Antibody variants against 50S ribosomal protein L29

The target is 50S ribosomal protein L29 from Oscillibacter.

Target sequence: MSVYTTEELLEAKRSIASTLGKCEKAVLKLAPGKSQHTLTVRRIRAFQISLELIDQALKDAEPEITTNL

Starting antibody Fv, numbered sequentially along each chain: VH: EVQLVQSGAEVKKPGSSVKVSCKASGYTFTPYYIHWVRQAPGQGLEWIGEISMFSGRTNYNQKFKDRATLTVDKSTSTAYMELSSLRSEDTAVYYCARNDLVLGPGDPLDIWGQGTLVTVSS VL: DIQMTQSPSSVSASVGDRVTITCKASQGDYLYFAWYQQKPGKSPKLLIYAANNLASGVPSRFSDSGSGTDFTLTISSLQPEDFATYFCQQTYYRPYTFGGGTKVEIK

Backbone model:
């Protein structure tokens, strides 16, 4: 069971996806081989991993069992 | 921009297998899944499963889990769907489609391959 | 499995008409739904996802609305290029399922 709610995971996914989009645009404007380009590539990799882990947590969640009595 | 190009049409006998390829051309930084969806003649769309081009993680429609195998070759950005023990009711157009993980919520399929007709006949 | 009931199965309409297509899911949330357009002999094309997120290049005459498990695609003023079959899809949980389709035809 995830400690985080579905709502929290969706918000995290949205936020990281937005930041990845900004990094993608930024890296295209940076010269390969420079330190800022290398740093941005590492950040992109970290956000790609994070997106898939969050997506995996969302997809591994069991359907809510609504048995009340 | 990313395009998905699928392998050509196939004619198969019952009991055989088919392997359809889906090559993603173009560049993207975003992780994505390749979904496989089929459409029998004159019919609707049926989801077979998905595979991550990033990690190779798979999720299958349980209906197909015993017969379908999804794989990727990350070095060529190519996804594969193999369907075994073919029957006449497997005759359909098989599509690959991309779910870009930056889109959401849900798994919208924003880019589709051209489709691969698989005909299963005696 | 989530059952998707799409209606109508077909509609005859004229250019300029307002066309409304509905889907009902047995469970889920309309934020996990998408709409696709398919022309004869072509692949489906994404129109809208996650409540009024228009896919790239989709004209503003397409919109969706929904509440819970009820979803509606609206074409505000039908154009000649809009004659096609439309499918809804849910991705709330697996297996992901599609509606049966709605064929929009020339009257």
């Amino acid at each position: 069971m995830s400690v985080y709610t579905t709502e929290e995971l969706l918000e995290a996914k949205r936020s990281i996806a937005s930041t990845l989009g900004k990094c993608e645009k930024a890296v295209l404007k940076l010269a390969p081989g420079k330190s800022q380009h290398t740093l941005t590539v590492r950040r992109i990799r970290a956000f790609q991993i994070s997106l898939e882990l969050i997506d995996q947590a969302l997809k591994d969640a069991e359907p809510e069992i609504t048995t009340n009595l | 921009e990313v395009q998905l190009v699928q392998s050509g049409a196939e004619v198969k006998k019952p009991g055989s297998s088919v392997k359809v390829s889906c090559k993603a051309s173009g560049y993207t930084f975003t992780p994505y899944y390749i979904h496989w969806v089929r459409q029998a003649p004159g019919q609707g769309l049926e989801w077979i499963g998905e595979i991550s081009m990033f990690s190779g993680r798979t999720n299958y429609n349980q209906k197909f889990k015993d017969r379908a195998t999804l794989t990727v070759d990350k070095s060529t950005s190519t996804a594969y769907m193999e369907l075994s023990s073919l029957r006449s009711e497997d005759t359909a157009v098989y599509y690959c489609a991309r779910n870009d993980l930056v889109l959401g919520p849900g798994d919208p399929l924003d880019i589709w391959g051209q489709g691969t007709l698989v005909t299963v006949s005696s | 499995d989530i059952q998707m009931t799409q209606s109508p199965s077909s509609v005859s309409a004229s250019v300029g008409d307002r066309v409304t297509i509905t889907c009902k899911a047995s469970q889920g949330d309309y934020l996990y739904f998408a709409w696709y357009q398919q022309k004869p002999g072509k692949s489906p094309k994404l129109l809208i996802y996650a409540a009024n997120n228009l896919a790239s290049g989709v004209p503003s005459r397409f919109s969706d609305s929904g509440s819970g498990t009820d979803f509606t695609l609206t074409i505000s003023s039908l154009q000649p290029e809009d004659f096609a079959t439309y499918f809804c899809q849910q991705t709330y949980y697996r297996p992901y399922t599609f509606g049966g389709g709605t064929k929009v035809e020339i009257k």

All structures and outcomes here are computed predictions rather than measurements.

Q: Is heavy-chain R57S predicted to make the starting design a weaker binder?

A: Yes, weaker. Arg57 in CDR-H2 rests against target Gln56 and forms a salt bridge with target Asp60. Serine probably reaches neither, though the mutant cannot be placed reliably on the target.

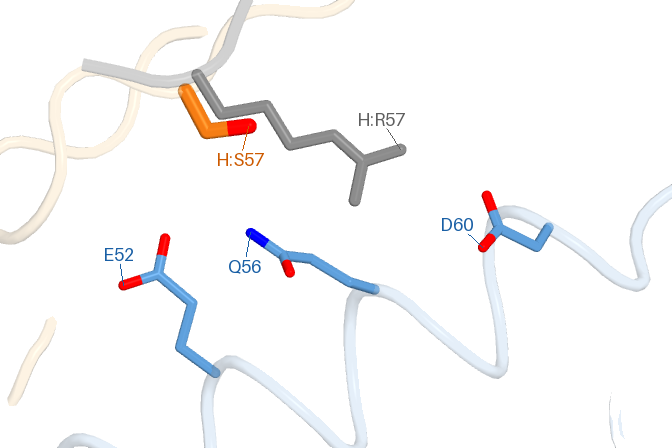
Heavy-chain R57S, with the old side chain gray, the new one orange, and target Glu52, Gln56 and Asp60 blue. Throughout, dashed lines are the polar contacts of just the one model drawn; only those that persist from model to model count as bonds in the text.

Q: Relative to the running best, is heavy-chain P31V+Y33N+R57K modelled as tighter or looser?

A: Far looser, with no dependable binding geometry. In CDR-H1, Pro31 originally sits against target Gln48 and Leu51, and Tyr33 hydrogen-bonds to target Glu52. These contacts and those of heavy-chain Arg57 are all at risk, so no single replacement can be blamed.

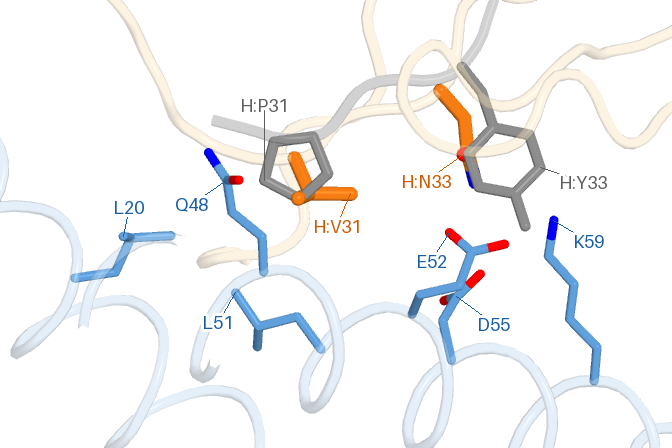
Heavy-chain P31V+Y33N, with target Gln48, Leu51 and Glu52.

Q: Does heavy-chain P31D improve predicted recognition of the target?

A: No, it worsens greatly, and the mutant's placement is uncertain. Proline's compact, nonpolar ring probably suits the surface of target Gln48 and Leu51 better than a charged group that prefers water.

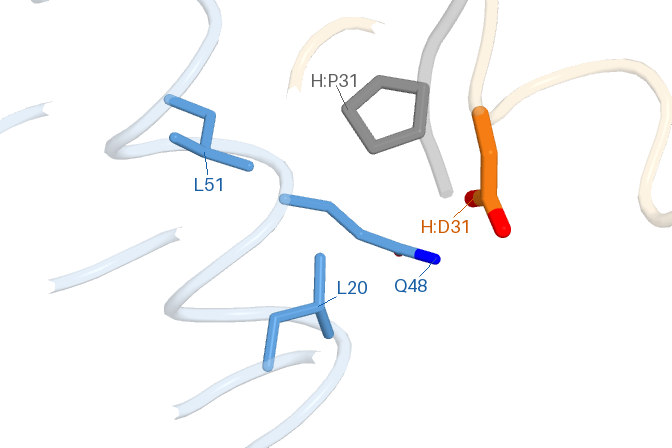
Heavy-chain P31D overlaid on the earlier pose, with target Leu20, Gln48 and Leu51.

Q: Is light-chain R94E expected to weaken binding?

A: Yes, severely. Arg94 in CDR-L3 lies against target Lys59 despite their shared positive charge. Glutamate might seem a natural partner for lysine, but no convincing complex emerges, and the contacts do not explain the loss.

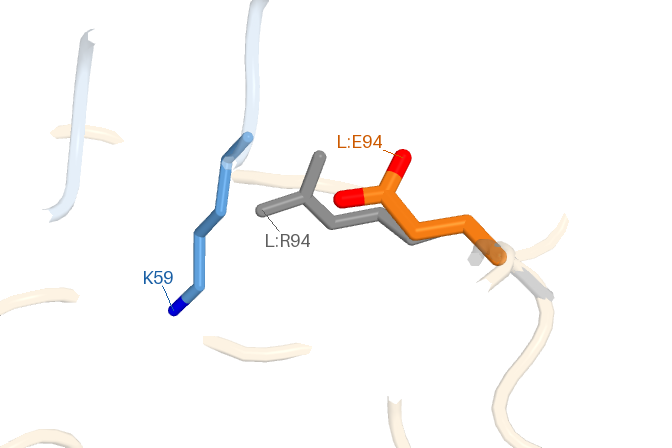
Light-chain R94E overlaid on the earlier pose, with target Lys59.

Q: Is the heavy-chain F29K mutant predicted to bind more tightly or more loosely?

A: Much more loosely. Phe29 in CDR-H1 covers target Glu24, Val27 and Ile44 and has a backbone hydrogen bond with target Gln48. Lysine's contacts are uncertain, but its charge probably suits this partly hydrophobic patch poorly.

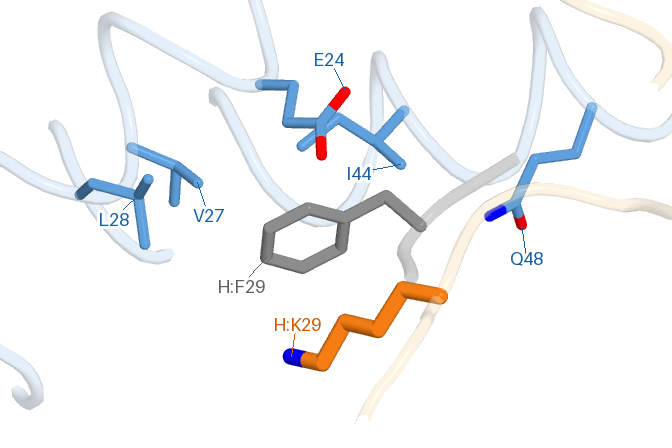
Heavy-chain F29K overlaid on the earlier pose, with target Glu24, Val27, Ile44 and Gln48.

Q: Does heavy-chain S55K confer better computed recognition?

A: No, far worse. Ser55 in CDR-H2 hydrogen-bonds to target Glu52. Lysine offers a complementary charge yet yields no trustworthy arrangement, suggesting that a small hydroxyl fits where a long side chain cannot.

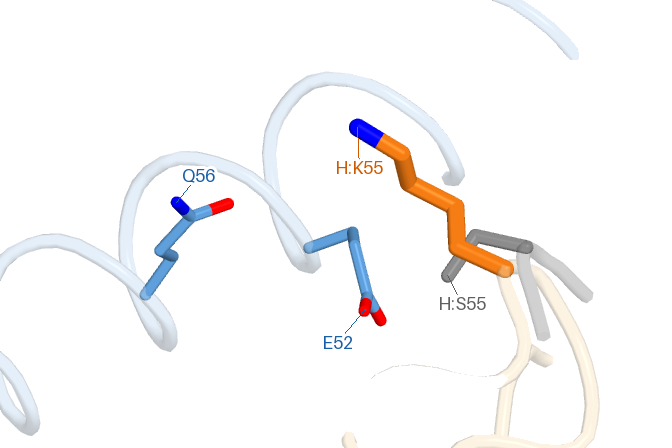
Heavy-chain S55K, with target Glu52 and Gln56.

Q: Does heavy-chain E50L+F54G+G106S lower predicted affinity?

A: Yes, sharply, leaving the complex ill defined. In CDR-H2, the replacements remove Glu50's salt bridge to target Lys59 and Phe54's ring, which lies across target Arg45, Gln48, Ile49 and Glu52. Gly106 in CDR-H3 only grazes target Lys13. The first two losses seem likelier causes, but neither is isolated.

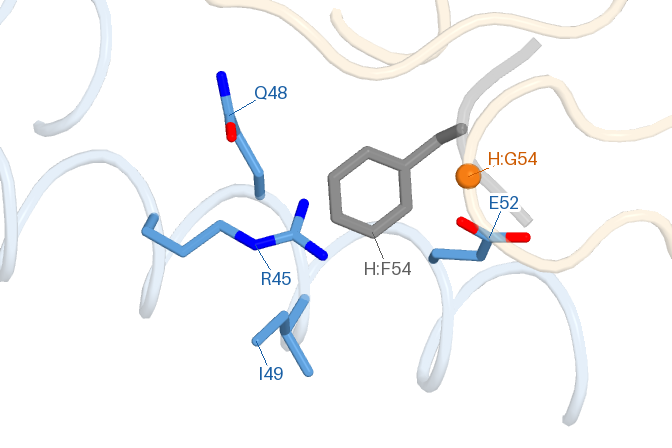
Heavy-chain F54G, with target Arg45, Gln48, Ile49 and Glu52.

Q: Is heavy-chain S52K+G106W + light-chain Y32K modelled as tighter or looser than the running best?

A: Looser. Heavy-chain Ser52 in CDR-H2 hydrogen-bonds to target Glu52, whereas heavy-chain Gly106 merely brushes target Lys13, and light-chain Tyr32 in CDR-L1 skims target Thr6 and Leu10. Losing the serine's bond may matter, but the mutant's geometry is unreliable and the three effects cannot be separated.

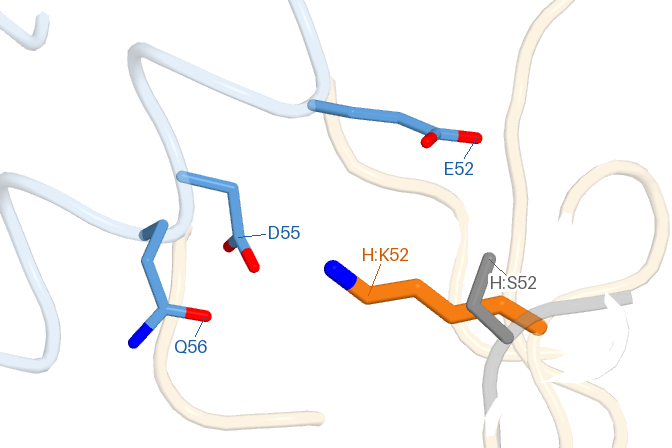
Heavy-chain S52K, with target Glu52, Asp55 and Gln56.

Q: Does light-chain Y92R improve predicted recognition?

A: Yes, and this mutant succeeds the starting design as the running best. Tyr92 in CDR-L3 has no consistent target partner, while arginine lightly touches target Leu58, Ala61 and Pro63, where a helix gives way to a loop. Its reach and charge may suit this acidic stretch. However, heavy-chain Arg57 loses its salt bridge to target Asp60, so the contacts explain the gain only partly.

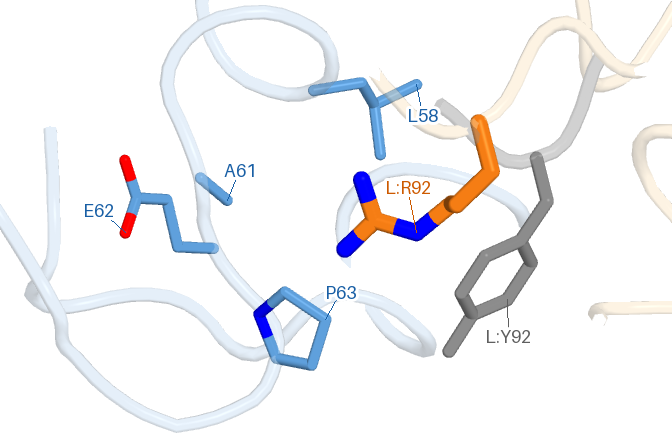
Light-chain Y92R, with target Leu58, Ala61, Glu62 and Pro63.

Q: Is heavy-chain S55R+L101Q + light-chain R92S expected to give a weaker binder?

A: Yes, much weaker, with no credible placement. The mutant gives up the heavy-chain Ser55 hydroxyl that bonds to target Glu52, along with the newly added light-chain arginine. It also puts a polar amide where heavy-chain Leu101, in CDR-H3, leans on target Glu52 and Asp55. Any of these could contribute.

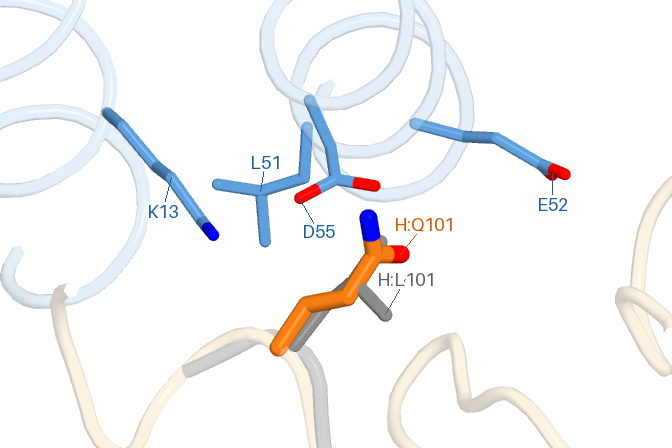
Heavy-chain L101Q overlaid on the earlier pose, with target Glu52 and Asp55.

Q: Relative to the running best, is heavy-chain F54L computed to be tighter or looser?

A: Tighter, and it is carried forward. Phe54 meets target Arg45, Gln48 and Ile49, whereas leucine meets Gln48, Ile49 and Glu52. Heavy-chain Arg57 regains its salt bridge to target Asp60 and heavy-chain Asp107 gains one to target Lys13, although heavy-chain Tyr33 loses its hydrogen bond to target Glu52. A smaller hydrophobic side chain may let the loops settle better.

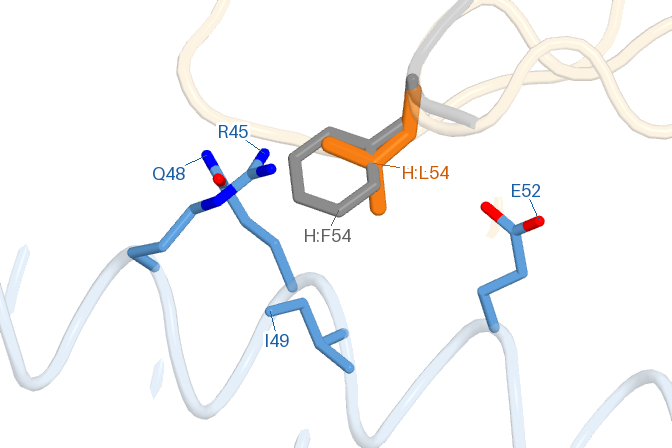
Heavy-chain F54L, with target Arg45, Gln48, Ile49 and Glu52.

Q: Does light-chain Y93H confer improved recognition in the model?

A: No, it is about the same, and the running best stands. Tyr93 in CDR-L3 rests on target Pro63, while histidine finds no lasting contact. The two salt bridges just gained disappear, but heavy-chain Leu101 adds a backbone hydrogen bond to target Lys13 and heavy-chain Pro105 meets target Leu10. Light-chain Asp29 also escapes the like charge of target Glu64. These changes may cancel out.

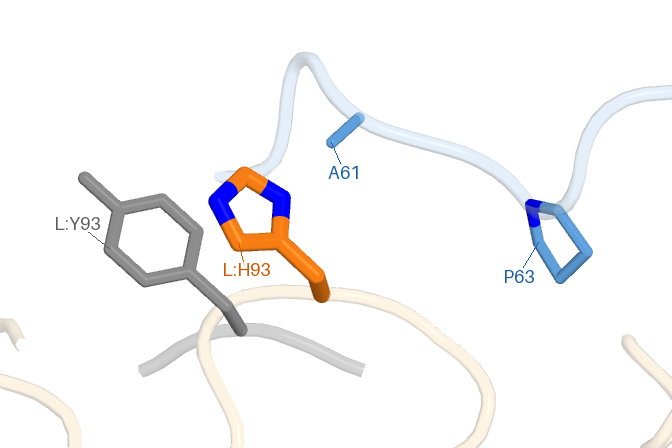
Light-chain Y93H, with target Ala61 and Pro63.

Q: Does heavy-chain F29Y+L103I + light-chain Y30R weaken predicted binding?

A: No, it strengthens it, and all three are kept. Heavy-chain Tyr29 trades target Val27 and Ile44 for Leu20 and Gly21, retaining the Glu24 contact and the backbone bond with Gln48. Nearby, heavy-chain Tyr27 now lies against target Glu24 and hydrogen-bonds to it. Heavy-chain Ile103 loses leucine's faint contact with target Lys13, and light-chain Arg30 loses tyrosine's contact with target Thr6. Heavy-chain Asp107 parts from target Lys13, and light-chain Asp29 from the similarly charged target Glu64. The CDR-H1 rearrangement plausibly helps, but no replacement is tested alone.

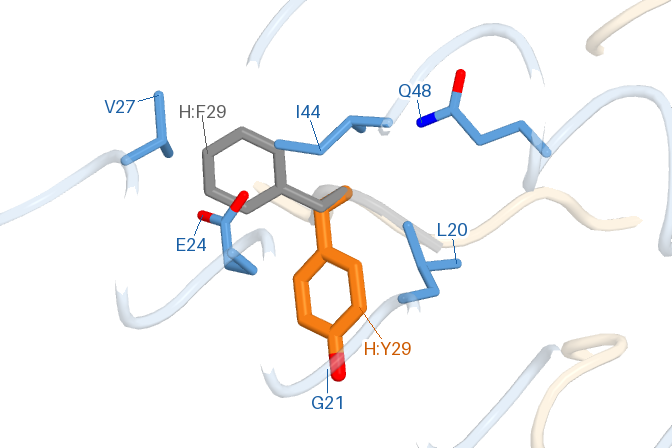
Heavy-chain F29Y, with target Leu20, Gly21, Glu24, Val27, Ile44 and Gln48.

Q: Is heavy-chain P31I predicted to be tighter or looser than the running best?

A: Far looser. Isoleucine keeps proline's contact with target Gln48 but loses Leu51, and the antibody shifts. Heavy-chain Tyr29 slides from target Leu20 and Gly21 to Val27, Val41 and Ile44, while heavy-chain Leu101 leaves target Glu52. Proline's shape and rigidity apparently matter beyond its nonpolar character.

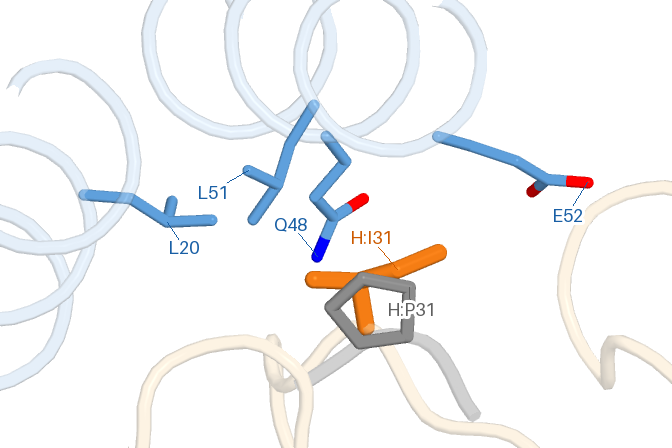
Heavy-chain P31I, with target Leu20, Gln48, Leu51 and Glu52.

Q: Does heavy-chain Y27H+E50D+L101H improve computed recognition?

A: No, it worsens greatly. In the heavy chain, His27 lacks tyrosine's hold on target Glu24, Tyr29 loses target Leu20, and Asp50 misses the salt bridge to target Lys59, probably because it is shorter than glutamate. Heavy-chain His101 stays against target Glu52 and Asp55, adding a hydrogen bond to Asp55 and a backbone one to Lys13. The losses seem to outweigh these additions, though individual effects are unresolved.

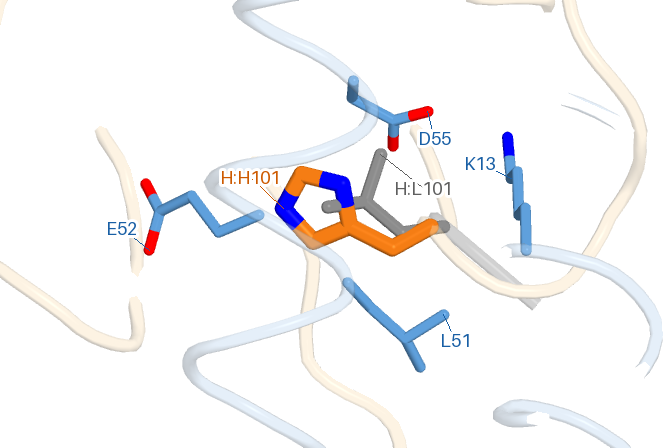
Heavy-chain L101H, with target Lys13, Leu51, Glu52 and Asp55.

The best design overall carries heavy-chain F29Y+F54L+L103I and light-chain Y30R+Y92R. It is predicted to bind far better than the start, with moderate confidence in its modelled interface.

Final sequence: VH: EVQLVQSGAEVKKPGSSVKVSCKASGYTYTPYYIHWVRQAPGQGLEWIGEISMLSGRTNYNQKFKDRATLTVDKSTSTAYMELSSLRSEDTAVYYCARNDLVIGPGDPLDIWGQGTLVTVSS VL: DIQMTQSPSSVSASVGDRVTITCKASQGDRLYFAWYQQKPGKSPKLLIYAANNLASGVPSRFSDSGSGTDFTLTISSLQPEDFATYFCQQTRYRPYTFGGGTKVEIK

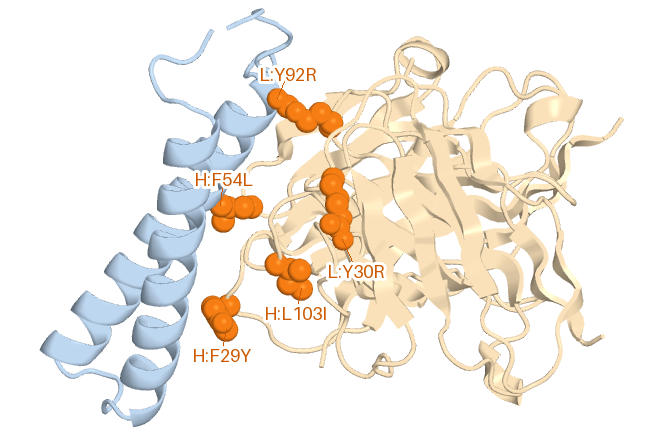
The whole final complex, with the target pale blue, the antibody pale orange, and side chains that differ from the start as orange spheres.

Against this target, the predictions favor an interface carried mainly by the heavy chain. In CDR-H1, they favor aromatic residues at 27 and 29 around target Glu24, and proline at 31 against target Gln48 and Leu51. In CDR-H2, they favor small hydroxyls at 52 and 55 for target Glu52, leucine over phenylalanine at 54 beside target Ile49, and arginine at 57 along target Gln56. Heavy-chain Glu50 and Asp107 pair with target Lys59, while nonpolar heavy-chain Leu101 and Val102 lie against the target's helices. The light chain contributes Arg92 and Tyr93 at target Pro63, and Arg94 beside target Lys59.

The predictions argue against replacing heavy-chain Pro31, putting lysine at heavy-chain 29 or 55, shortening heavy-chain Arg57, or reversing the charge of light-chain Arg94. Replacing heavy-chain Glu50, Ser52 or Leu101 also looks risky, though that evidence comes only from combined mutants. An opposite charge nearby on the target is not reason enough to replace a side chain that already fits.